# Shaping a minibinder against a bacterial four-helix bundle

A tyrosine stands at the centre of this site, on a helix lined with glutamates, with a tryptophan beside it and another tyrosine two turns along. The target is a bacterial four-helix bundle protein, and the design facing it is an 85-residue helical minibinder.

Target sequence: MNSVAYDKAFSFALDIIELYKNLTLKKREYVLSKQILRSGTSIGANIKEGINGQSKKDFLSKISIALKEAEETEYWIELLRYSNYIDDKTSSLLLENCKEIIKILVTTIKTTKMNLKL

Starting binder: SDLDEIFSRALDRNIPVLVSLAFRILDFYEDFPLESPKARREFRRFAEKYRDYKRASRSGDESRVRAAALELLRANYRFMAALSE

A model of the two together, with the target as the first chain:
């Protein structure tokens, strides 16, 4: 099974864990850091559950949840950027990766829905 | 620092951008099924605060606009936190 989305989401989760360490240890930020850790690491977890699911319907459900987590993560990154907790270079790199994952998930959902409704 | 300080710093940089980010969350969840009654209640409150912001933005009163934007960011956070429960 092709898991380009999973590979990207796993790498992104590692970047989010490093961000979390920086926010908590160096910036003493504990509210948004908890939110972004949960959402940012859940993207890959939900993709993996979808890949291992029993049906296309289960897959669609899990990929839809992964998209939700990615959209939330984008919001947290931008809020951290505009509140000056992450510099523009770091936030731009995270956003680029997050938006790429979102695009793949949106396309995957579209294709899966077409296959189920046809 | 607490959430209001975070929101205040963000709004000082760019109210229109922060409002557009909140709207993207609102727009996404308009069509996304919400399973939790608490999440559904917080979504309705979030949508209400967006409408309040839109009314304030037409007033020409910068203080009113900023206050409405702060309430919008608060409601957005409460909604997203409810999604995590």
């Amino acid at each position: 099974m092709n898991s380009v989305a999973y590979d990207k989401a796993f790498s992104f989760a590692l970047d989010i864990i490093e961000l979390y360490k920086n926010l908590t240890l160096k910036k003493r930020e504990y509210v948004l850091s908890k939110q972004i850790l949960r959402s940012g690491t859940s993207i890959g977890a939900n993709i993996k559950e979808g890949i291992n699911g029993q049906s296309k319907k289960d897959f669609l459900s899990k990929i839809s949840i992964a998209l939700k987590e990615a959209e939330e993560t984008e919001y947290w990154i931008e809020l951290l950027r505009y509140s000056n907790y992450i510099d523009d270079k770091t936030s731009s790199l995270l956003l680029e990766n997050c938006k790429e994952i979102i695009k793949i998930l949106v396309t995957t959902i579209k294709t899966t829905k077409m296959n189920l409704k046809l | 620092s607490d959430l209001d300080e975070i929101f205040s710093r963000a709004l000082d940089r760019n109210i229109p951008v922060l409002v557009s980010l909140a709207f993207r969350i609102l727009d996404f969840y308009e069509d996304f099924p919400l399973e939790s009654p608490k999440a559904r209640r917080e979504f309705r409150r979030f949508a209400e605060k967006y409408r309040d912001y839109k009314r304030a933005s037409r007033s020409g009163d910068e203080s009113r606009v900023r206050a409405a934007a702060l309430e919008l960011l608060r409601a957005n956070y409460r909604f997203m936190a409810a999604l995590s429960e």

Every structure and outcome here is computed, by comparing modelled interfaces, rather than measured. Each mutant is built on the best design so far, called the reference, and judged against it. Mutated residues always belong to the binder, and the partners they touch belong to the target.

## 1. N76H

Q: Asn76, in the binder's fourth helix, hydrogen-bonds to that central tyrosine, the target's Tyr75. Is N76H predicted to favour binding or disfavour it?

A: It strongly disfavours it in the model, so the starting design remains the reference. Histidine rests against Tyr75 without the hydrogen bond, and the binder's Ile25 loses touch with that ring. New hydrogen bonds appear elsewhere, but in this setting they seem not to repay the disturbance.

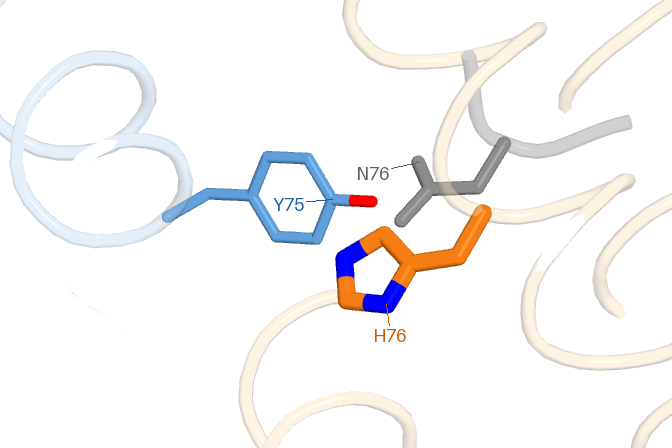
N76H beside Tyr75, with the old side chain in gray, the new one in orange and the target in blue. Here and below, any dashes link polar atoms that lie close in one sampled model; some don't hold up in repeat predictions, and the text doesn't count them.

## 2. A22L

Q: Ala22, in the binder's second helix, only grazes Tyr75. True or false: with A22L, predicted binding falls below that of the reference.

A: False; predicted binding improves, and this mutant becomes the reference. Leucine reaches Tyr75, probably giving the ring nonpolar cover that a methyl group cannot. Elsewhere, the binder's Asn14 gains a hydrogen bond to the target's Tyr82, while the binder's Asn76 loses its bond to Tyr75.

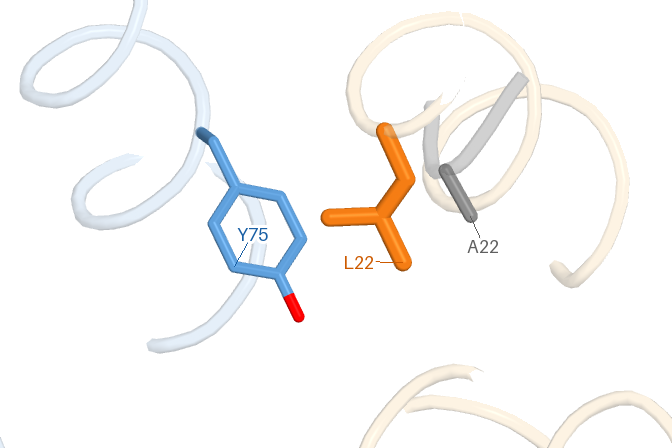
A22L next to the target's Tyr75.

## 3. L73M

Q: Leu73, in the fourth helix, makes only glancing contact with Tyr75 and Leu79. Would L73M be expected to mature affinity?

A: No, it erodes predicted affinity, and we keep leucine. Methionine does settle against Leu79, so the contacts do not explain the decline.

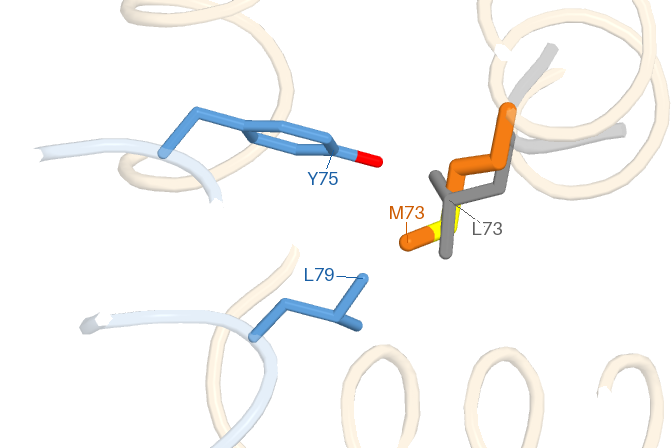
L73M near the target's Tyr75 and Leu79.

## 4. R9K and L21R

Q: Arg9, in the first helix, touches Ser83 and hydrogen-bonds to its backbone. Leu21, in the second, lies across Glu74, Tyr75 and Glu78. Do R9K and L21R together favour or disfavour predicted binding?

A: They disfavour it heavily in the model, and neither is kept. Lys9 still touches Ser83 but lacks the hydrogen bond. Arg21 forms salt bridges with Glu74 and Glu78, while approaching the positively charged Lys99. This mutant alone cannot tell us which mutation is responsible.

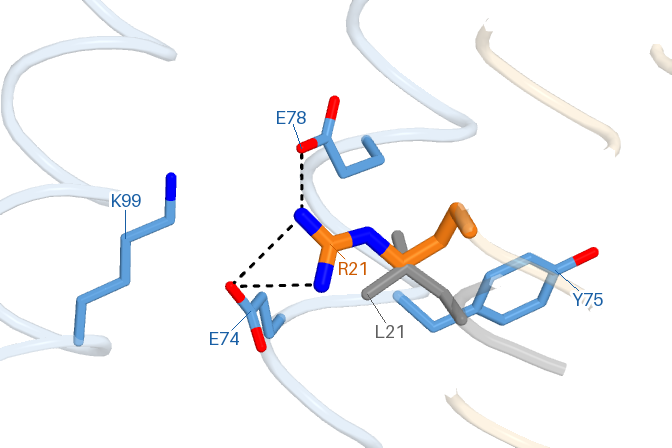
L21R among the target's Glu74, Tyr75, Glu78 and Lys99.

## 5. F7I and Y29R

Q: Phe7, in the first helix, leans on Leu79. Tyr29, in the second, lies against Lys68 and hydrogen-bonds to it. True or false: with F7I and Y29R, the binder is predicted to hold the target less well.

A: True, far less well by prediction, so the reference stands. Neither new side chain keeps a lasting hold on the target. Isoleucine may be too short to reach Leu79, and arginine may be repelled by Lys68, but we cannot separate their effects.

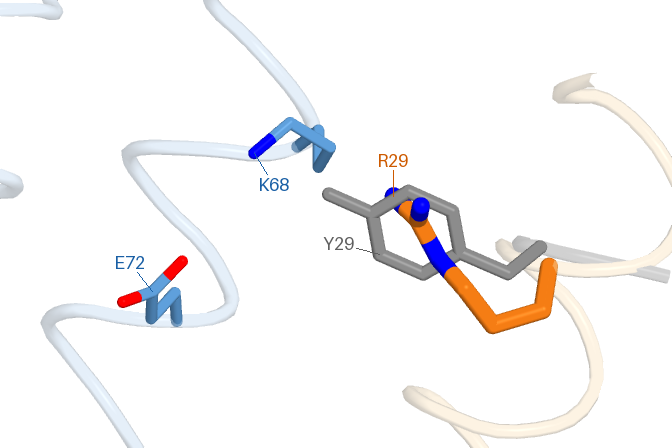
Y29R near the target's Lys68 and Glu72.

## 6. L21R

Q: Now take L21R by itself, again replacing the leucine that spans Glu74, Tyr75 and Glu78. Would we expect it to mature affinity?

A: No, predicted affinity drops sharply, and leucine stays. Arginine again pairs with the glutamates and comes near Lys99, while the binder's Tyr77 slips off the target's Gln35. So L21R needs no help from R9K to do damage. Its bulky head may fit poorly here, and exposed salt bridges often return little once the cost of shedding water is paid.

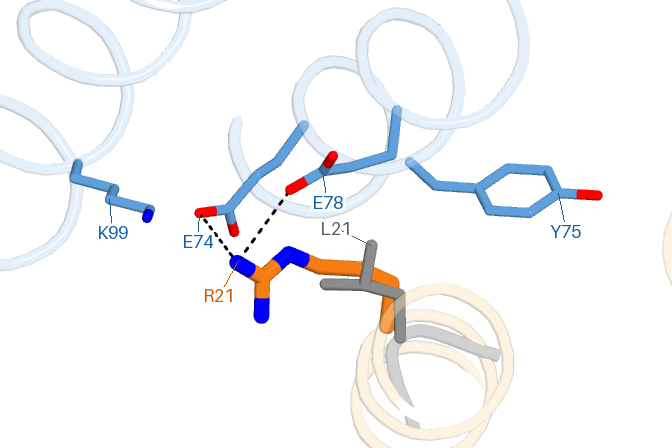
L21R with the target's Glu74, Tyr75, Glu78 and Lys99.

## 7. N14V

Q: Asn14, in the loop between the binder's first two helices, touches Tyr82 and hydrogen-bonds to it. Does the model have N14V favouring binding or disfavouring it?

A: Disfavouring it, by a wide predicted margin, so asparagine stays. Valine touches Tyr82 but cannot supply the hydrogen bond, and the binder's Val17 and Leu18 both leave that ring. Asparagine probably also suits the turn better than branched valine does.

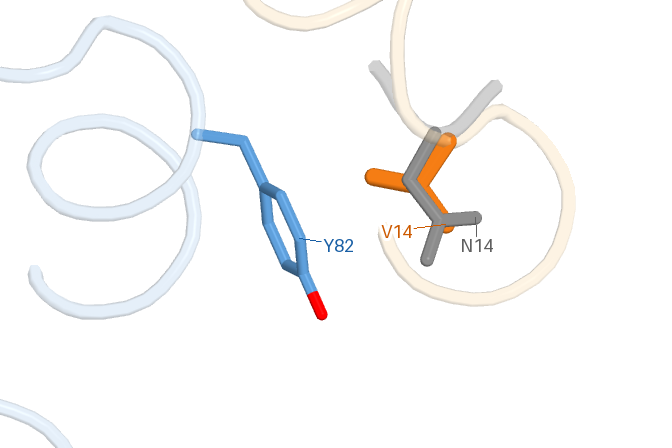
N14V beside the target's Tyr82.

## 8. L18A

Q: Leu18, in the second helix, nestles among Glu78, Leu79 and Tyr82. True or false: L18A weakens predicted binding.

A: True, and the predicted loss is large, so leucine remains. Alanine merely brushes Tyr75, and the binder's Asn14 loses its hold on Tyr82. The short side chain probably leaves a hollow in the interface.

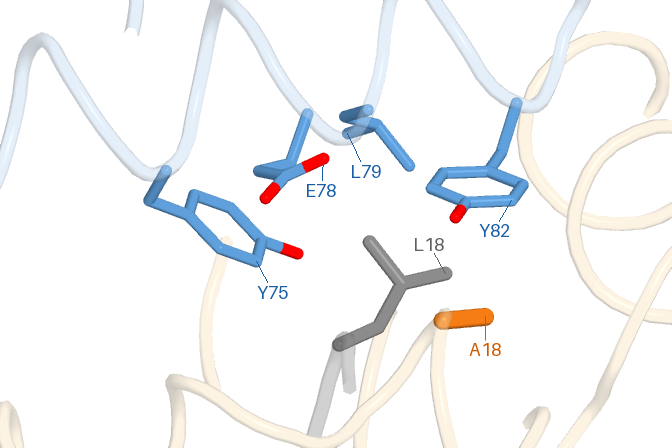
L18A with the target's Tyr75, Glu78, Leu79 and Tyr82.

## 9. L18Y

Q: Consider that same leucine between Glu78, Leu79 and Tyr82. Would L18Y count as affinity-maturing in the model?

A: No, the predicted outcome is much poorer, and the reference is unchanged. The model cannot place this mutant reliably, so we have no contacts to read. If alanine is too small, tyrosine may be too large.

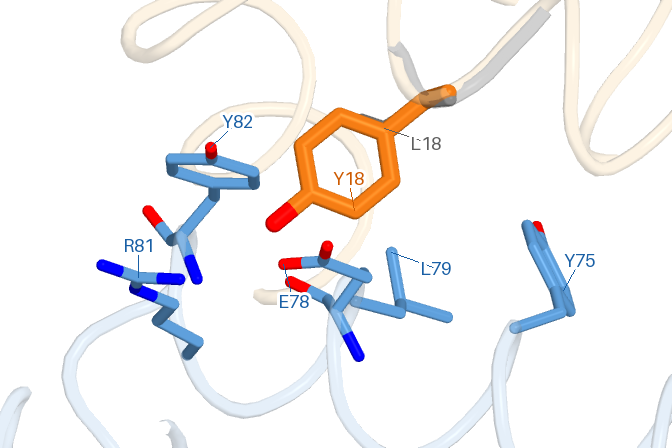
L18Y laid onto the reference's pose, near the target's Tyr75, Glu78, Leu79, Arg81 and Tyr82.

## 10. R9S and Y29D

Q: Arg9 touches and hydrogen-bonds to Ser83, and Tyr29 does likewise with Lys68. Are R9S and Y29D together expected to favour binding or disfavour it?

A: They strongly disfavour predicted binding, and both are dropped. Ser9 touches Ser83 without the hydrogen bond, and Asp29 finds no stable partner, despite a charge opposite to that of Lys68. Both charges at position 29 have now lost contact, suggesting that the ring matters, though neither was tested alone.

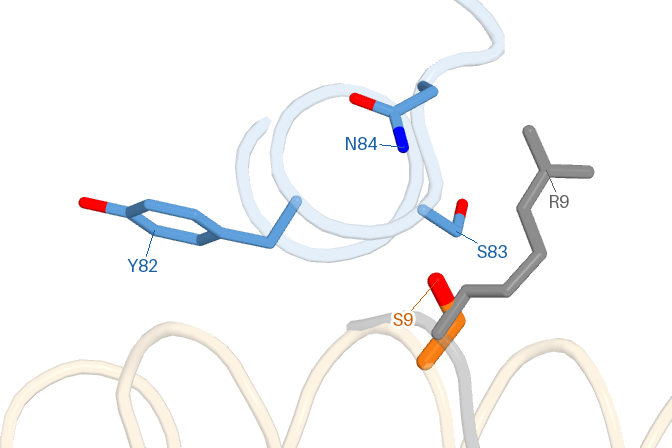
R9S near the target's Tyr82, Ser83 and Asn84.

## 11. N76H

Q: In the current reference, which carries A22L, Asn76 only skims Tyr75. True or false: N76H lowers predicted binding here.

A: False; predicted binding is better, and this mutant becomes the reference. Histidine lies against both Tyr75 and Trp76. In the first mutant this mutation cost a hydrogen bond; with Leu22 present that bond is already gone, so the added ring contact probably comes cheaply. One mutation can have opposite effects in different backgrounds.

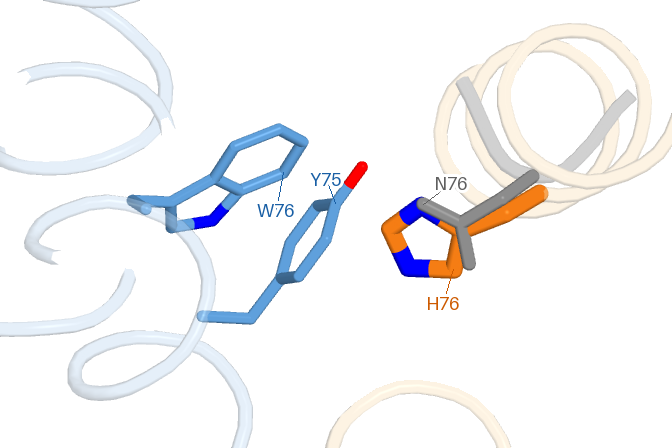
N76H beside the target's Tyr75 and Trp76.

## 12. I6V and R13K

Q: In the first helix, Ile6 touches Leu32, Leu79, Ser83 and Tyr85. Arg13 rests on Tyr82, hydrogen-bonds to Asn84 and sits near the like-charged Arg81. Would I6V with R13K be expected to mature affinity?

A: No, predicted affinity stays roughly flat, and neither is adopted. Val6 retains Leu79 and Ser83, and Lys13 retains only Tyr82. The lost contacts may be minor, or offset by relief from the charge of Arg81.

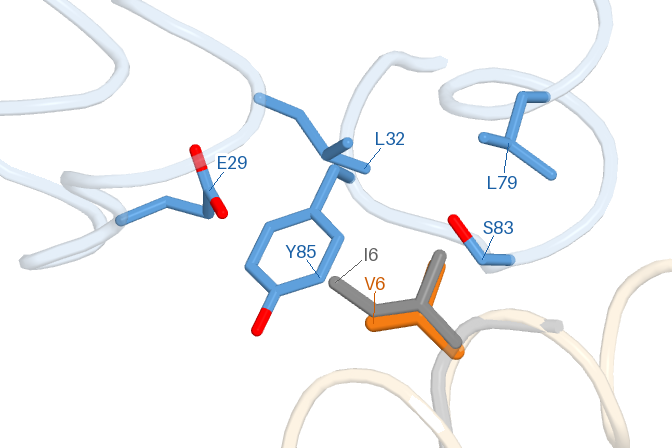
I6V with the target's Glu29, Leu32, Leu79, Ser83 and Tyr85.

## 13. L21V

Q: Leu21 still lies across Glu74, Tyr75 and Glu78. Does L21V favour or disfavour predicted binding?

A: Neither, it seems, so leucine stays. Valine gives up Glu78 but keeps Glu74 and Tyr75, while the binder's Ile25 picks up the target's Glu71. A smaller nonpolar side chain apparently covers enough of this patch.

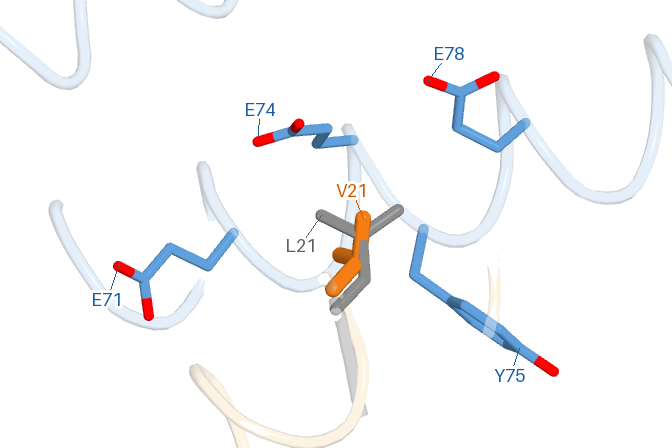
L21V near the target's Glu71, Glu74, Tyr75 and Glu78.

## 14. R13K

Q: Return to Arg13, on Tyr82, bonded to Asn84 and close to Arg81. True or false: R13K alone reduces predicted binding.

A: False; the model has it binding about as well, and the reference stands. Lysine again keeps just Tyr82. Losing the hydrogen bond and escaping the repulsion may roughly cancel.

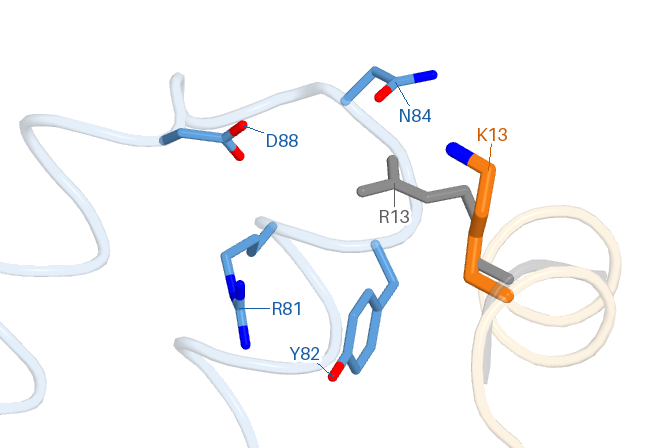
R13K with the target's Arg81, Tyr82, Asn84 and Asp88.

## 15. F28G and M80A

Q: Phe28, in the second helix, lies against Ser64 and Lys68. Met80, in the fourth, touches Glu72 and Trp76. Would F28G with M80A be predicted to mature affinity?

A: Yes, predicted affinity rises, and both enter the reference. The backbone of Gly28 hydrogen-bonds to Lys68, replacing the bond from the binder's Tyr29, and Ala80 still meets Trp76. The binder's Ile25, Phe32 and Tyr77 gain contacts with the target's Glu71, Lys68 and Leu32, respectively. Removing bulk may let the surfaces settle together, but neither mutation can take the credit alone.

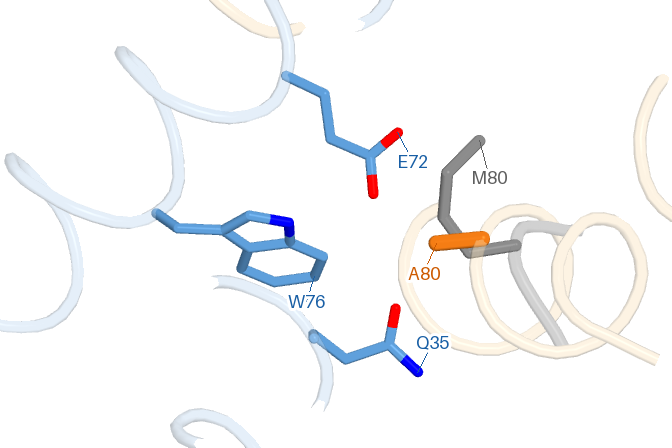
M80A near the target's Gln35, Glu72 and Trp76.

## 16. A81V

Q: Ala81, in the fourth helix, hardly reaches Gln35. In the model, does A81V favour binding or disfavour it?

A: Neither, as far as the prediction shows, and alanine remains. Valine makes equally scant contact, so this position probably lies too far out for a little extra bulk to matter.

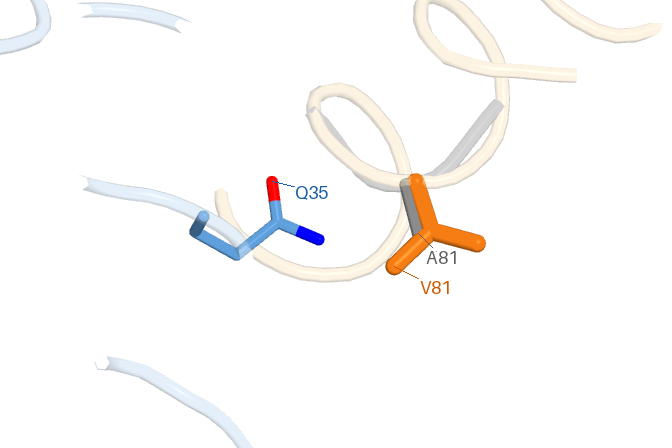
A81V near the target's Gln35.

## 17. V17T and L21K

Q: In the second helix, Val17 touches Glu78 and Tyr82, and Leu21 spans Glu74, Tyr75 and Glu78. True or false: V17T with L21K weakens predicted binding.

A: False; predicted binding is about level, and neither is kept. Threonine, shaped like valine, preserves both contacts. Lysine touches Tyr75, forms a salt bridge with Glu74 and approaches Lys99. Nearness to Lys99 therefore seems insufficient to explain arginine's penalty, though the background and accompanying mutation differ here.

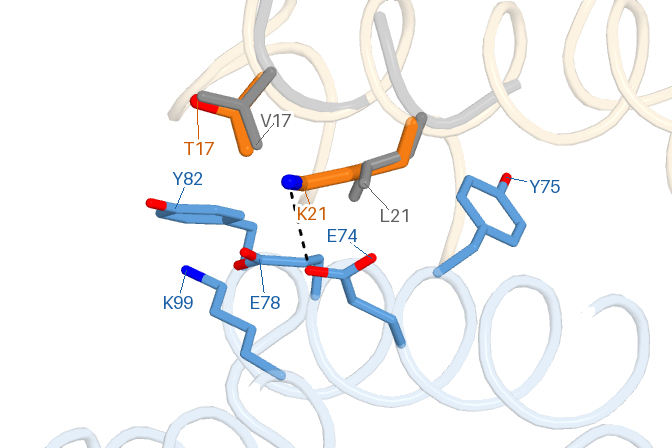
L21K and V17T with the target's Glu74, Tyr75, Glu78, Tyr82 and Lys99.

## The resulting design

The best design is mutant 15, carrying A22L, F28G, N76H and M80A. Its interface is modelled with confidence, and its predicted binding is far better than that of the starting design.

Final binder: SDLDEIFSRALDRNIPVLVSLLFRILDGYEDFPLESPKARREFRRFAEKYRDYKRASRSGDESRVRAAALELLRAHYRFAAALSE

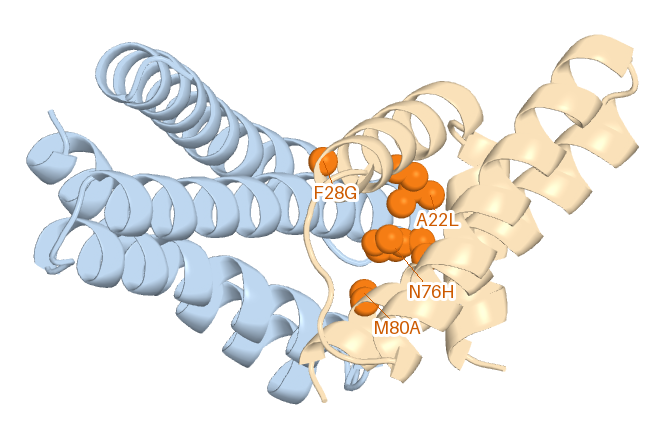
The whole final complex, with the target in pale blue, the binder in pale orange and side chains that differ from the start as orange spheres.

## What this target wants

The predictions favour close cover of the target's aromatic rings. The binder's Leu18, Leu21, Leu22 and Ile25 surround Tyr75, and histidine at binder position 76 adds contact with Tyr75 and Trp76, helping only once Leu22 is present. Position 18 prefers leucine to alanine or tyrosine. Against the target's Tyr82, the binder's Asn14 supplies a hydrogen bond worth preserving.

At the flanks, the modelled binder keeps Phe7 on the target's Leu79 and Tyr29 on its Lys68, although the evidence for both comes from paired mutations. Small residues at binder positions 28 and 80 are favoured as a pair. Positions 6, 13, 17 and 81 tolerate the conservative changes tried, without gain.

The predictions argue against methionine at binder position 73 and arginine at 21, where valine, or lysine alongside V17T, is tolerated. The target's glutamates invite salt bridges, but none added here brings a predicted improvement; fit around the rings appears to matter more.